Client: The target is the PhnB protein from Actinomycetes: MAADTVSPHYRSGTPLIAVHDAPAALDFYQAAFGAQPLARLDAPDGRVMHAAILIYGSPVVVADEMPEVGLHSPHHYGGTAFSIILACEDADAAHARAVAAGALSLAPVQEDFSGSRHGLVQCPFGHRWLTTSRTEALSFDQINDRFQAWLAAGEPIELSQDGG

The starting antibody Fv, with its heavy (HC) and light (LC) chains each numbered sequentially, is: VH: EVQLQQSGTVLARPGASVKMSCKASGYSSKYYAIHWVKQRPGQGLEWIGTILFDGDFESYNQKFKGKAKLTAVTSASTAYMEVSSLTNEDSAVYYCTRTSENNVEGFDYWGQGTSVTVSS VL: DVLMTQTPLSLPVSLGDQASISCRSSQSLVYGNGVTLLEWYLQKPGQSPKLLIYKVSNRLSGVPDRFSGSGSGTDFTLKISRVEAEDLGVYYCFQRSYSFTFGGGTKLEIK

Here is the predicted structure of the unmutated complex.
Amino acid sequence: MAADTVSPHYRSGTPLIAVHDAPAALDFYQAAFGAQPLARLDAPDGRVMHAAILIYGSPVVVADEMPEVGLHSPHHYGGTAFSIILACEDADAAHARAVAAGALSLAPVQEDFSGSRHGLVQCPFGHRWLTTSRTEALSFDQINDRFQAWLAAGEPIELSQDGG
Amino acid sequence: EVQLQQSGTVLARPGASVKMSCKASGYSSKYYAIHWVKQRPGQGLEWIGTILFDGDFESYNQKFKGKAKLTAVTSASTAYMEVSSLTNEDSAVYYCTRTSENNVEGFDYWGQGTSVTVSS
Amino acid sequence: DVLMTQTPLSLPVSLGDQASISCRSSQSLVYGNGVTLLEWYLQKPGQSPKLLIYKVSNRLSGVPDRFSGSGSGTDFTLKISRVEAEDLGVYYCFQRSYSFTFGGGTKLEIK
Repeated sequence: MAADTVSPHYRSGTPLIAVHDAPAALDFYQAAFGAQPLARLDAPDGRVMHAAILIYGSPVVVADEMPEVGLHSPHHYGGTAFSIILACEDADAAHARAVAAGALSLAPVQEDFSGSRHGLVQCPFGHRWLTTSRTEALSFDQINDRFQAWLAAGEPIELSQDGG
Repeated sequence: EVQLQQSGTVLARPGASVKMSCKASGYSSKYYAIHWVKQRPGQGLEWIGTILFDGDFESYNQKFKGKAKLTAVTSASTAYMEVSSLTNEDSAVYYCTRTSENNVEGFDYWGQGTSVTVSS
Repeated sequence: DVLMTQTPLSLPVSLGDQASISCRSSQSLVYGNGVTLLEWYLQKPGQSPKLLIYKVSNRLSGVPDRFSGSGSGTDFTLKISRVEAEDLGVYYCFQRSYSFTFGGGTKLEIK
């Protein structure tokens, strides 16, 4: 029996993200997030088919577009349906590093009802990255109570991803 | 309100090094990057590199790796650039500049420049 | 590795003329999902560069409305509808969608 059926390059829910220029994206993620390379597979035509990297200890797979199998980048779609949450020790420092490397801040780092600080950036390749760090150790029930009180107070919902 | 104050003119010999400074004031500089730009006499502008005061980040134009070294002292709100192994090609005005908080508006404030002349 | 080519290198004008400066990139400057981080700077003699236009067409506060930027993809233009003496100097286009690259500059000068 195989003792280990999960690749050492993955977690159970490992995102595979497509970009319009994977070599440039890998350089950017190293600069912006301190990404560490794990493995890389290039096709004969020069495309990066699979580049596993670690960002804050979690794996992400980066690939070039593969239109022949319907894999397109945010550049193609004009956006994404998702964001990647980067849990880190200091969301402010992580946000500033990403911006210094060339990301655009879509939402500045702010604290909210969850007892966490969150900031949102868009990278040059169109993916959305939410930096987050906890400032209070709250249970989910405590967070939900705060959220319901916040809604009842009539405060407008201000999403950290409210971009263009 | 925002100011980037650069150190004064330098006359240097070939083979030496020069270290110049850029002091930021009028804003909370801790999480804002400083960018360095070179301009040779009668020539255009060229990006050298970028440093973040308190984010442990520095990035260089490949052309300047090994030639320029960026450092910063966060408590003094001061960034530094050292240019080593000087040649006549390093004679230039060197600017520091910053980007806007959200990185949307580009280089909105510039230092006055530091003139470096390398005489052979 | 984005190259930025400006034309012309020198643009002699009379005061009151319209001026037009072209900037071409070696590849598309579309950032992420539709933003283009292309800027125009003016450097007057003995001064630091000053930002005029960001995101192709947005004037920085305090920049006169006689300055306008346009373009998309790889082709961009700065226009000055009526040149004044204070507009003389060297204009640089600049891209920061993919790293940082200045154009070679266009000197706007009196004929």

Consultant: The structures and effects I describe come from computation and interface scoring, not from experiment.

Client: What happens with isoleucine in place of LC Tyr31?

Consultant: That variant is far inferior to the starting design by the score. The tyrosine, in CDR-L1, hydrogen-bonds to the backbone of target Gly102 and Gln122 and rests against Leu104, Cys123 and Pro124. With isoleucine, the complex cannot be modelled reliably. A short, branched hydrocarbon probably lacks the reach and hydrogen-bond donor this site needs.

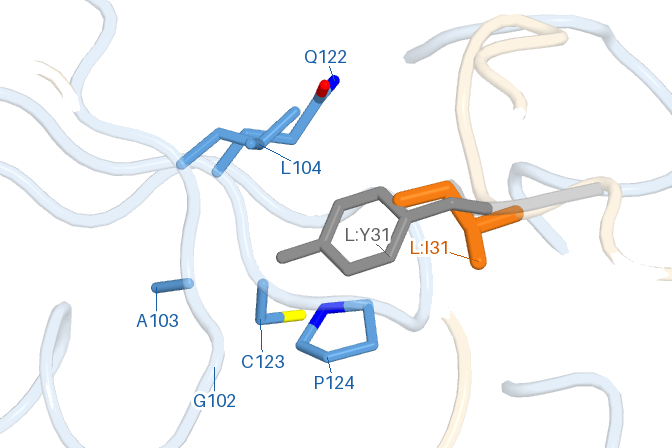
Isoleucine (orange) in place of LC Tyr31 (gray), with target residues including Gly102, Gln122 and Pro124 in blue. Throughout, dashed lines are the polar contacts of just the one model drawn; a bond that most other predictions lack is treated as absent in the text.

Client: And histidine in place of HC Tyr31?

Consultant: It is level with the incumbent, still the starting design. This CDR-H1 tyrosine lies against target Asp92 and Ala96, which histidine only grazes, so that packing seems to matter little.

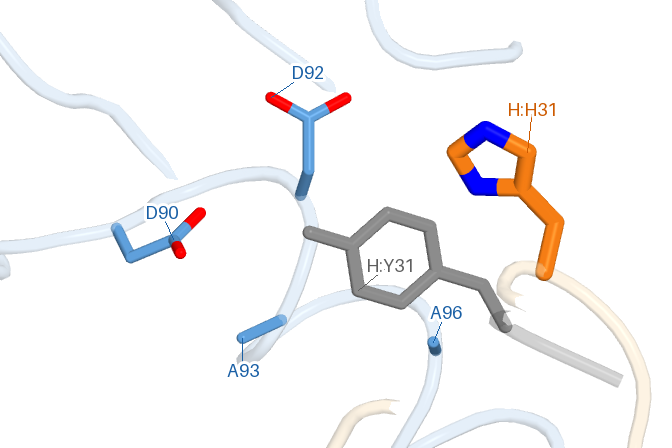
Histidine in place of HC Tyr31, near target Asp92 and Ala96.

Client: What about isoleucine in place of HC Leu52?

Consultant: The score is about the same, and the incumbent stays. Leucine, in CDR-H2, covers Ala96, Arg97 and Ala100 on a target helix; isoleucine keeps the latter two. HC Ala33 also loses touch with target Ala100, while HC Tyr31 gains a hydrogen bond to target Asp90. A similarly sized hydrophobic group appears to serve equally well.

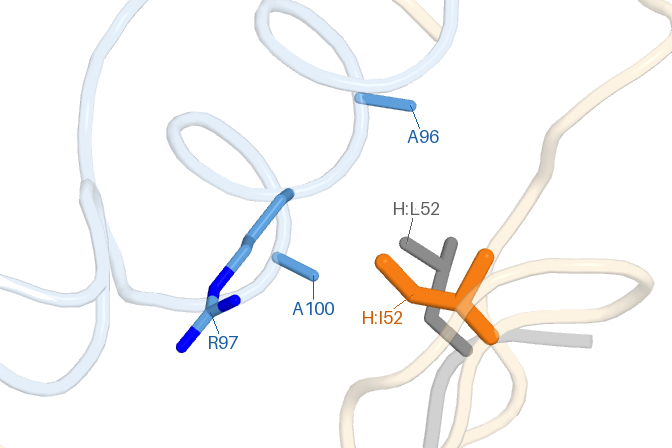
Isoleucine in place of HC Leu52, beside target Ala96, Arg97 and Ala100.

Client: Take tyrosine in place of HC Phe57, together with tryptophan in place of LC Tyr98.

Consultant: By the score, the pair is greatly inferior, and it yields no trustworthy structure. In the incumbent, HC Phe57 sits against target Ala31, Arg97, Ala100 and Ala101, while LC Tyr98 both contacts and hydrogen-bonds to target His20. An added hydroxyl might suit the alanine-rich patch poorly, or tryptophan might crowd the histidine, but neither replacement can be blamed individually.

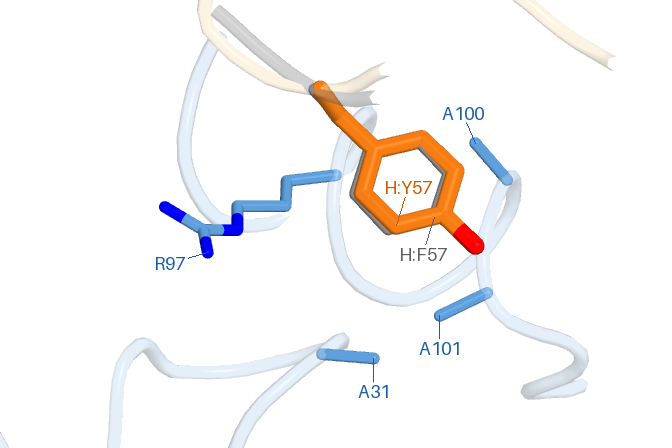
Tyrosine in place of HC Phe57, with target Ala31, Arg97, Ala100 and Ala101.

Client: How does glycine in place of HC Leu52 fare?

Consultant: It is inferior by a wide margin. No dependable arrangement of the complex emerges. Glycine removes the side chain covering target Ala96, Arg97 and Ala100 and makes the loop more flexible. Since isoleucine is tolerated, I infer that the position needs hydrophobic bulk more than one exact shape.

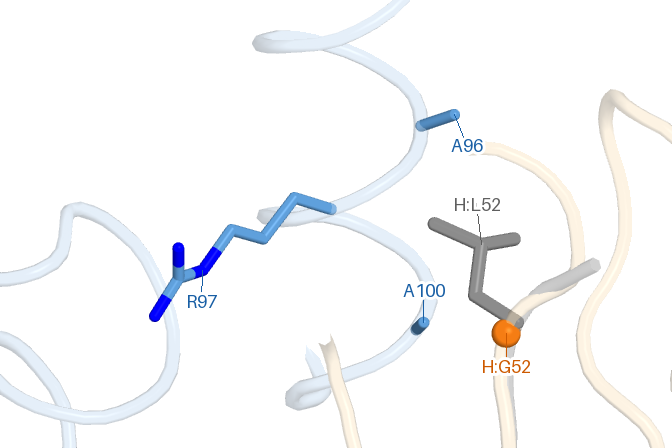
Glycine in place of HC Leu52, laid onto the earlier design's pose beside target Ala96, Arg97 and Ala100.

Client: What about lysine in place of HC Tyr31, with phenylalanine in place of LC Asn33?

Consultant: This variant is superior by the score and becomes the incumbent, carrying both replacements forward. Lysine gives up the tyrosine's packing on target Asp92 and Ala96 and makes no lasting contact. Phenylalanine loses the asparagine's hydrogen bond to target Gln122, but stays against Gly78 and Gly79 and also reaches Pro74 and Gly126. LC Tyr98 additionally meets target Phe125. The broader packing may help, but the credit cannot be divided between the replacements.

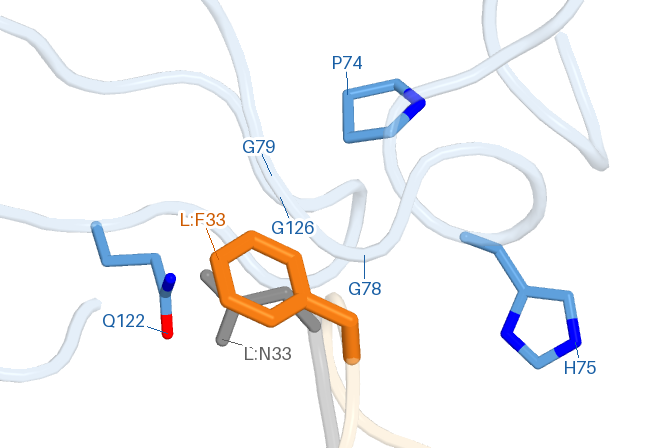
Phenylalanine in place of LC Asn33, among target Pro74, Gly78, Gly79, Gln122 and Gly126.

Client: And valine in place of HC Asn103?

Consultant: The score puts it far below the incumbent. This CDR-H3 asparagine hydrogen-bonds to the backbone of target Val99 and Ala103 and leans on Val99. Valine's side chain cannot make those bonds, which plausibly explains why the prediction no longer places the antibody with any certainty.

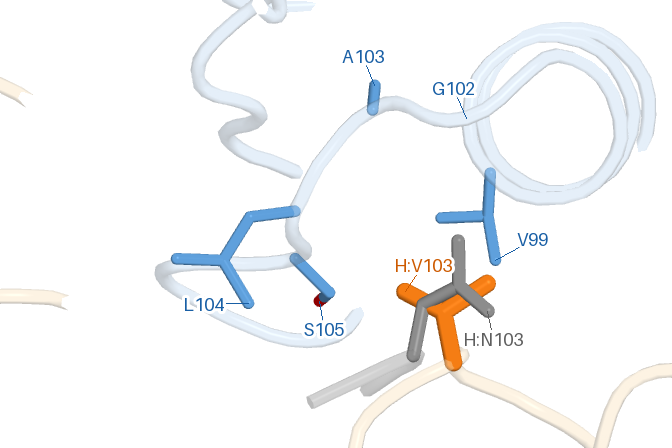
Valine in place of HC Asn103, near target Val99 and Ala103.

Client: What does glutamate in place of HC Asp56 do?

Consultant: It leaves the score essentially unchanged, so aspartate stays. Both only brush target Arg97 from CDR-H2. The charge is the same, and the extra length brings no firmer contact.

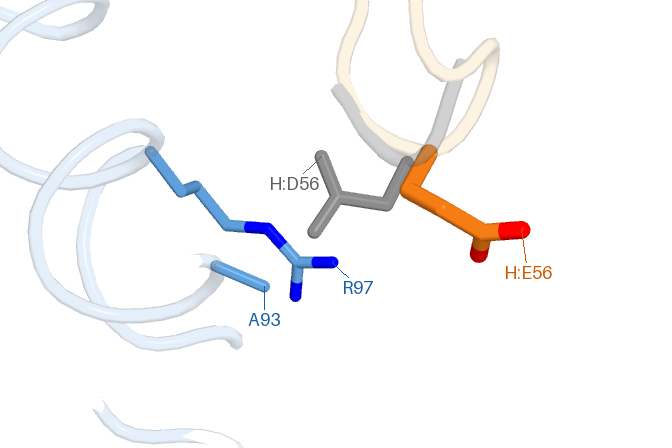
Glutamate in place of HC Asp56, near target Ala93 and Arg97.

Client: And histidine in place of LC Gln27?

Consultant: That ties with the incumbent and is not kept. Neither residue engages the target consistently from this part of CDR-L1. LC Tyr98 loses a contact with target Pro124, at no evident cost.

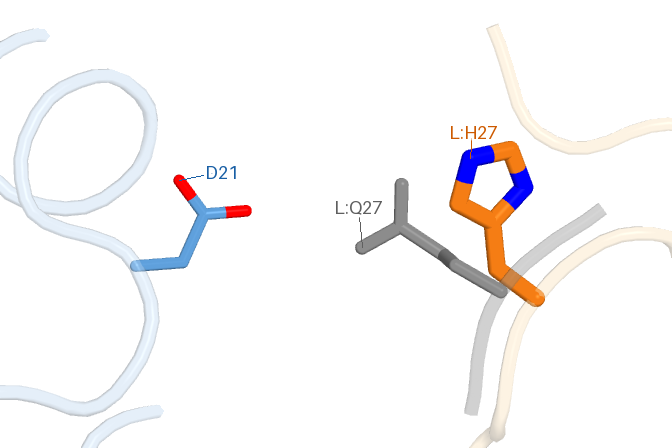
Histidine in place of LC Gln27, shown with target Asp21.

Client: How about arginine in place of LC Tyr31?

Consultant: It is superior by the score, and joins HC Lys31 and LC Phe33 in a new incumbent. Tyrosine here hydrogen-bonds to the backbone of target Gly102, Leu104 and Gln122 and touches Leu104, Cys123 and Pro124. Arginine keeps only the Gly102 bond and the Pro124 packing. LC Phe33 trades target Pro74 for Gln122, and LC Val30 comes away from target His75.

These contacts do not explain the gain. Still, tyrosine and arginine are both long hydrogen-bond donors, unlike isoleucine, which suggests that reaching the Gly102 backbone matters.

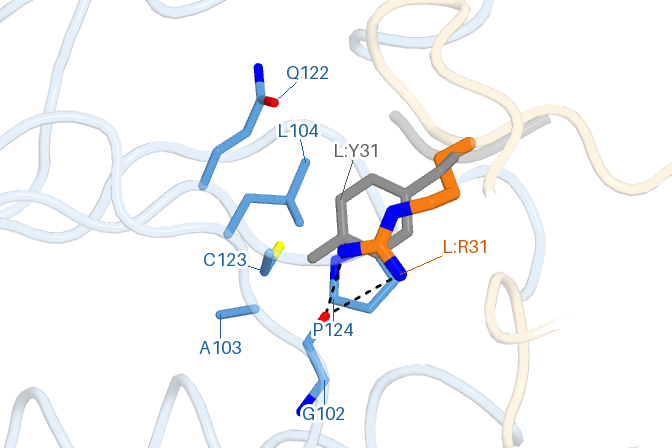
Arginine in place of LC Tyr31, with target Gly102, Leu104, Gln122 and Pro124.

Client: What happens with methionine in place of HC Leu52?

Consultant: It is on a par with the incumbent, which keeps leucine. Leucine now touches target Ala96 and Arg97, and methionine adds Ala100. LC Val30 gains a backbone hydrogen bond to target His75, and LC Tyr98 switches its hydrogen bond from target His20 to His75. Again, a comparable hydrophobic side chain seems sufficient.

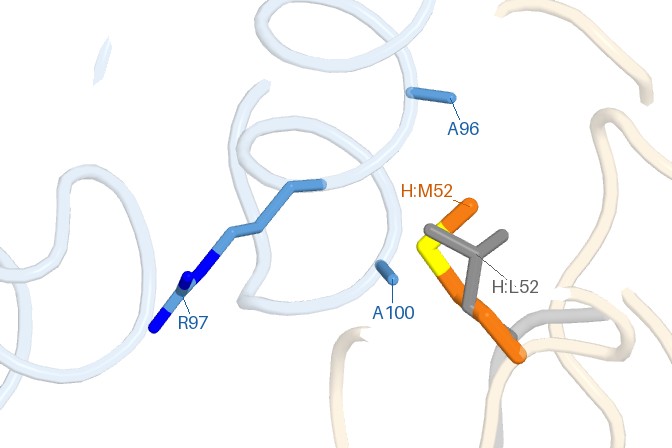
Methionine in place of HC Leu52, beside target Ala96, Arg97 and Ala100.

Client: And leucine in place of HC Glu101?

Consultant: That is markedly inferior by the score. The glutamate has only glancing contact with target Val99 and Ser105, yet the variant has no reliable docked structure. Direct contacts do not account for this. Perhaps glutamate helps shape CDR-H3, where HC Asn102 and Asn103 bond to the target's backbone.

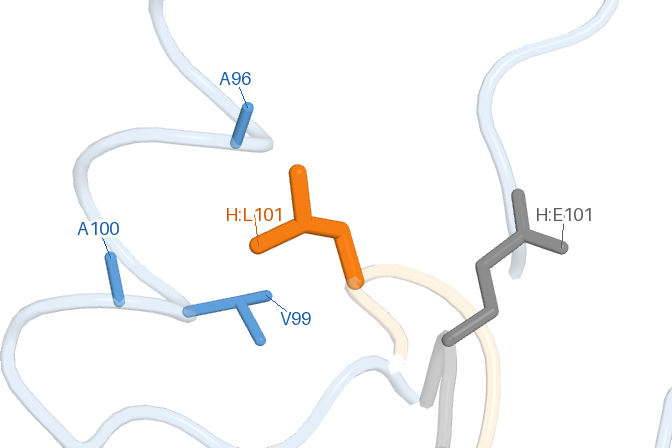
Leucine in place of HC Glu101, near target Ala96, Val99 and Ala100.

Client: What about asparagine in place of LC Phe33?

Consultant: Restoring the original residue is superior by the score, giving a new incumbent. Phenylalanine lies against target Gly78, Gly79, Gln122 and Arg128. Asparagine concentrates on Gln122, touching it and regaining the hydrogen bond, while LC Val30 adds a backbone hydrogen bond to target His75. With LC Arg31 present, these polar contacts appear to outweigh the ring's broader coverage. Phenylalanine's earlier success came alongside HC Lys31 and before that arginine, so it may not have been helpful in itself.

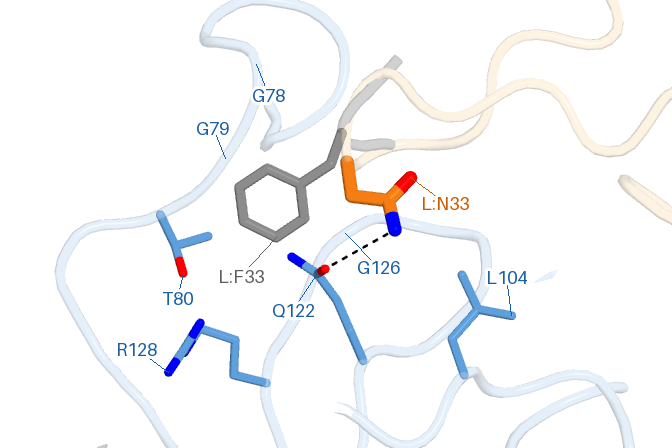
Asparagine in place of LC Phe33, with target Gly78, Gly79, Gln122 and Arg128.

Client: And glutamate in place of LC Leu37?

Consultant: The variant is far inferior by the score, so leucine stays. It makes only slight contact with target Leu104, but with glutamate the complex's geometry becomes uncertain. A charge may be poorly tolerated beside that hydrophobic residue, or may unsettle the antibody's own loops; the contacts cannot tell us which.

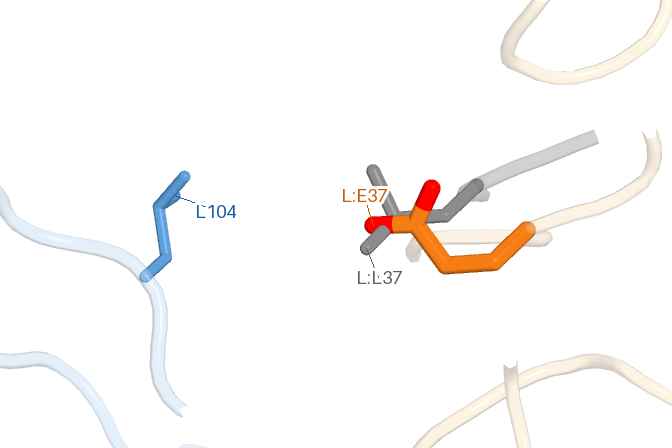
Glutamate in place of LC Leu37, near target Leu104.

Client: Which design is best overall?

Consultant: The one with lysine in place of HC Tyr31 and arginine in place of LC Tyr31. It is far superior to the start by the score, and its interface is predicted with confidence.

Its sequence is: VH: EVQLQQSGTVLARPGASVKMSCKASGYSSKKYAIHWVKQRPGQGLEWIGTILFDGDFESYNQKFKGKAKLTAVTSASTAYMEVSSLTNEDSAVYYCTRTSENNVEGFDYWGQGTSVTVSS VL: DVLMTQTPLSLPVSLGDQASISCRSSQSLVRGNGVTLLEWYLQKPGQSPKLLIYKVSNRLSGVPDRFSGSGSGTDFTLKISRVEAEDLGVYYCFQRSYSFTFGGGTKLEIK

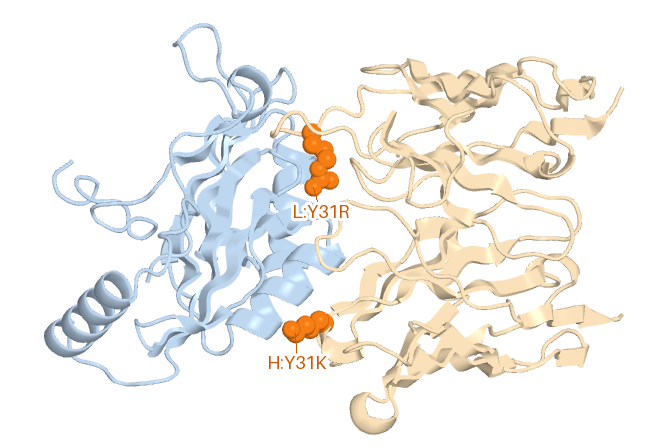
The whole final complex, with the target pale blue, the binder pale orange and side chains that differ from the start as orange spheres.

Client: So what does this target want from a binder?

Consultant: The predictions favor hydrophobic cover on the target helix around Ala96 to Ala101, supplied by HC Ala33, Phe57 and a leucine-sized side chain at HC 52. They also favor hydrogen bonds to exposed target backbone: from HC Asn103 to Val99 and Ala103, and from a long donor at LC 31, preferably arginine, to Gly102. The main chains of HC Asn102, LC Val30 and LC Gly32 add bonds to target Ser105, His75 and Pro124, respectively. Alongside the arginine, LC Asn33 is preferred for target Gln122, while LC Tyr98 engages target His20.

HC 31, HC 56 and LC 27 tolerate the replacements tried. The predictions argue against short hydrophobic side chains at LC 31 or HC 103, glycine at HC 52, and enlarging HC Phe57 and LC Tyr98 together. They also disfavor leucine at HC 101 and glutamate at LC 37, even though those positions hardly contact the target.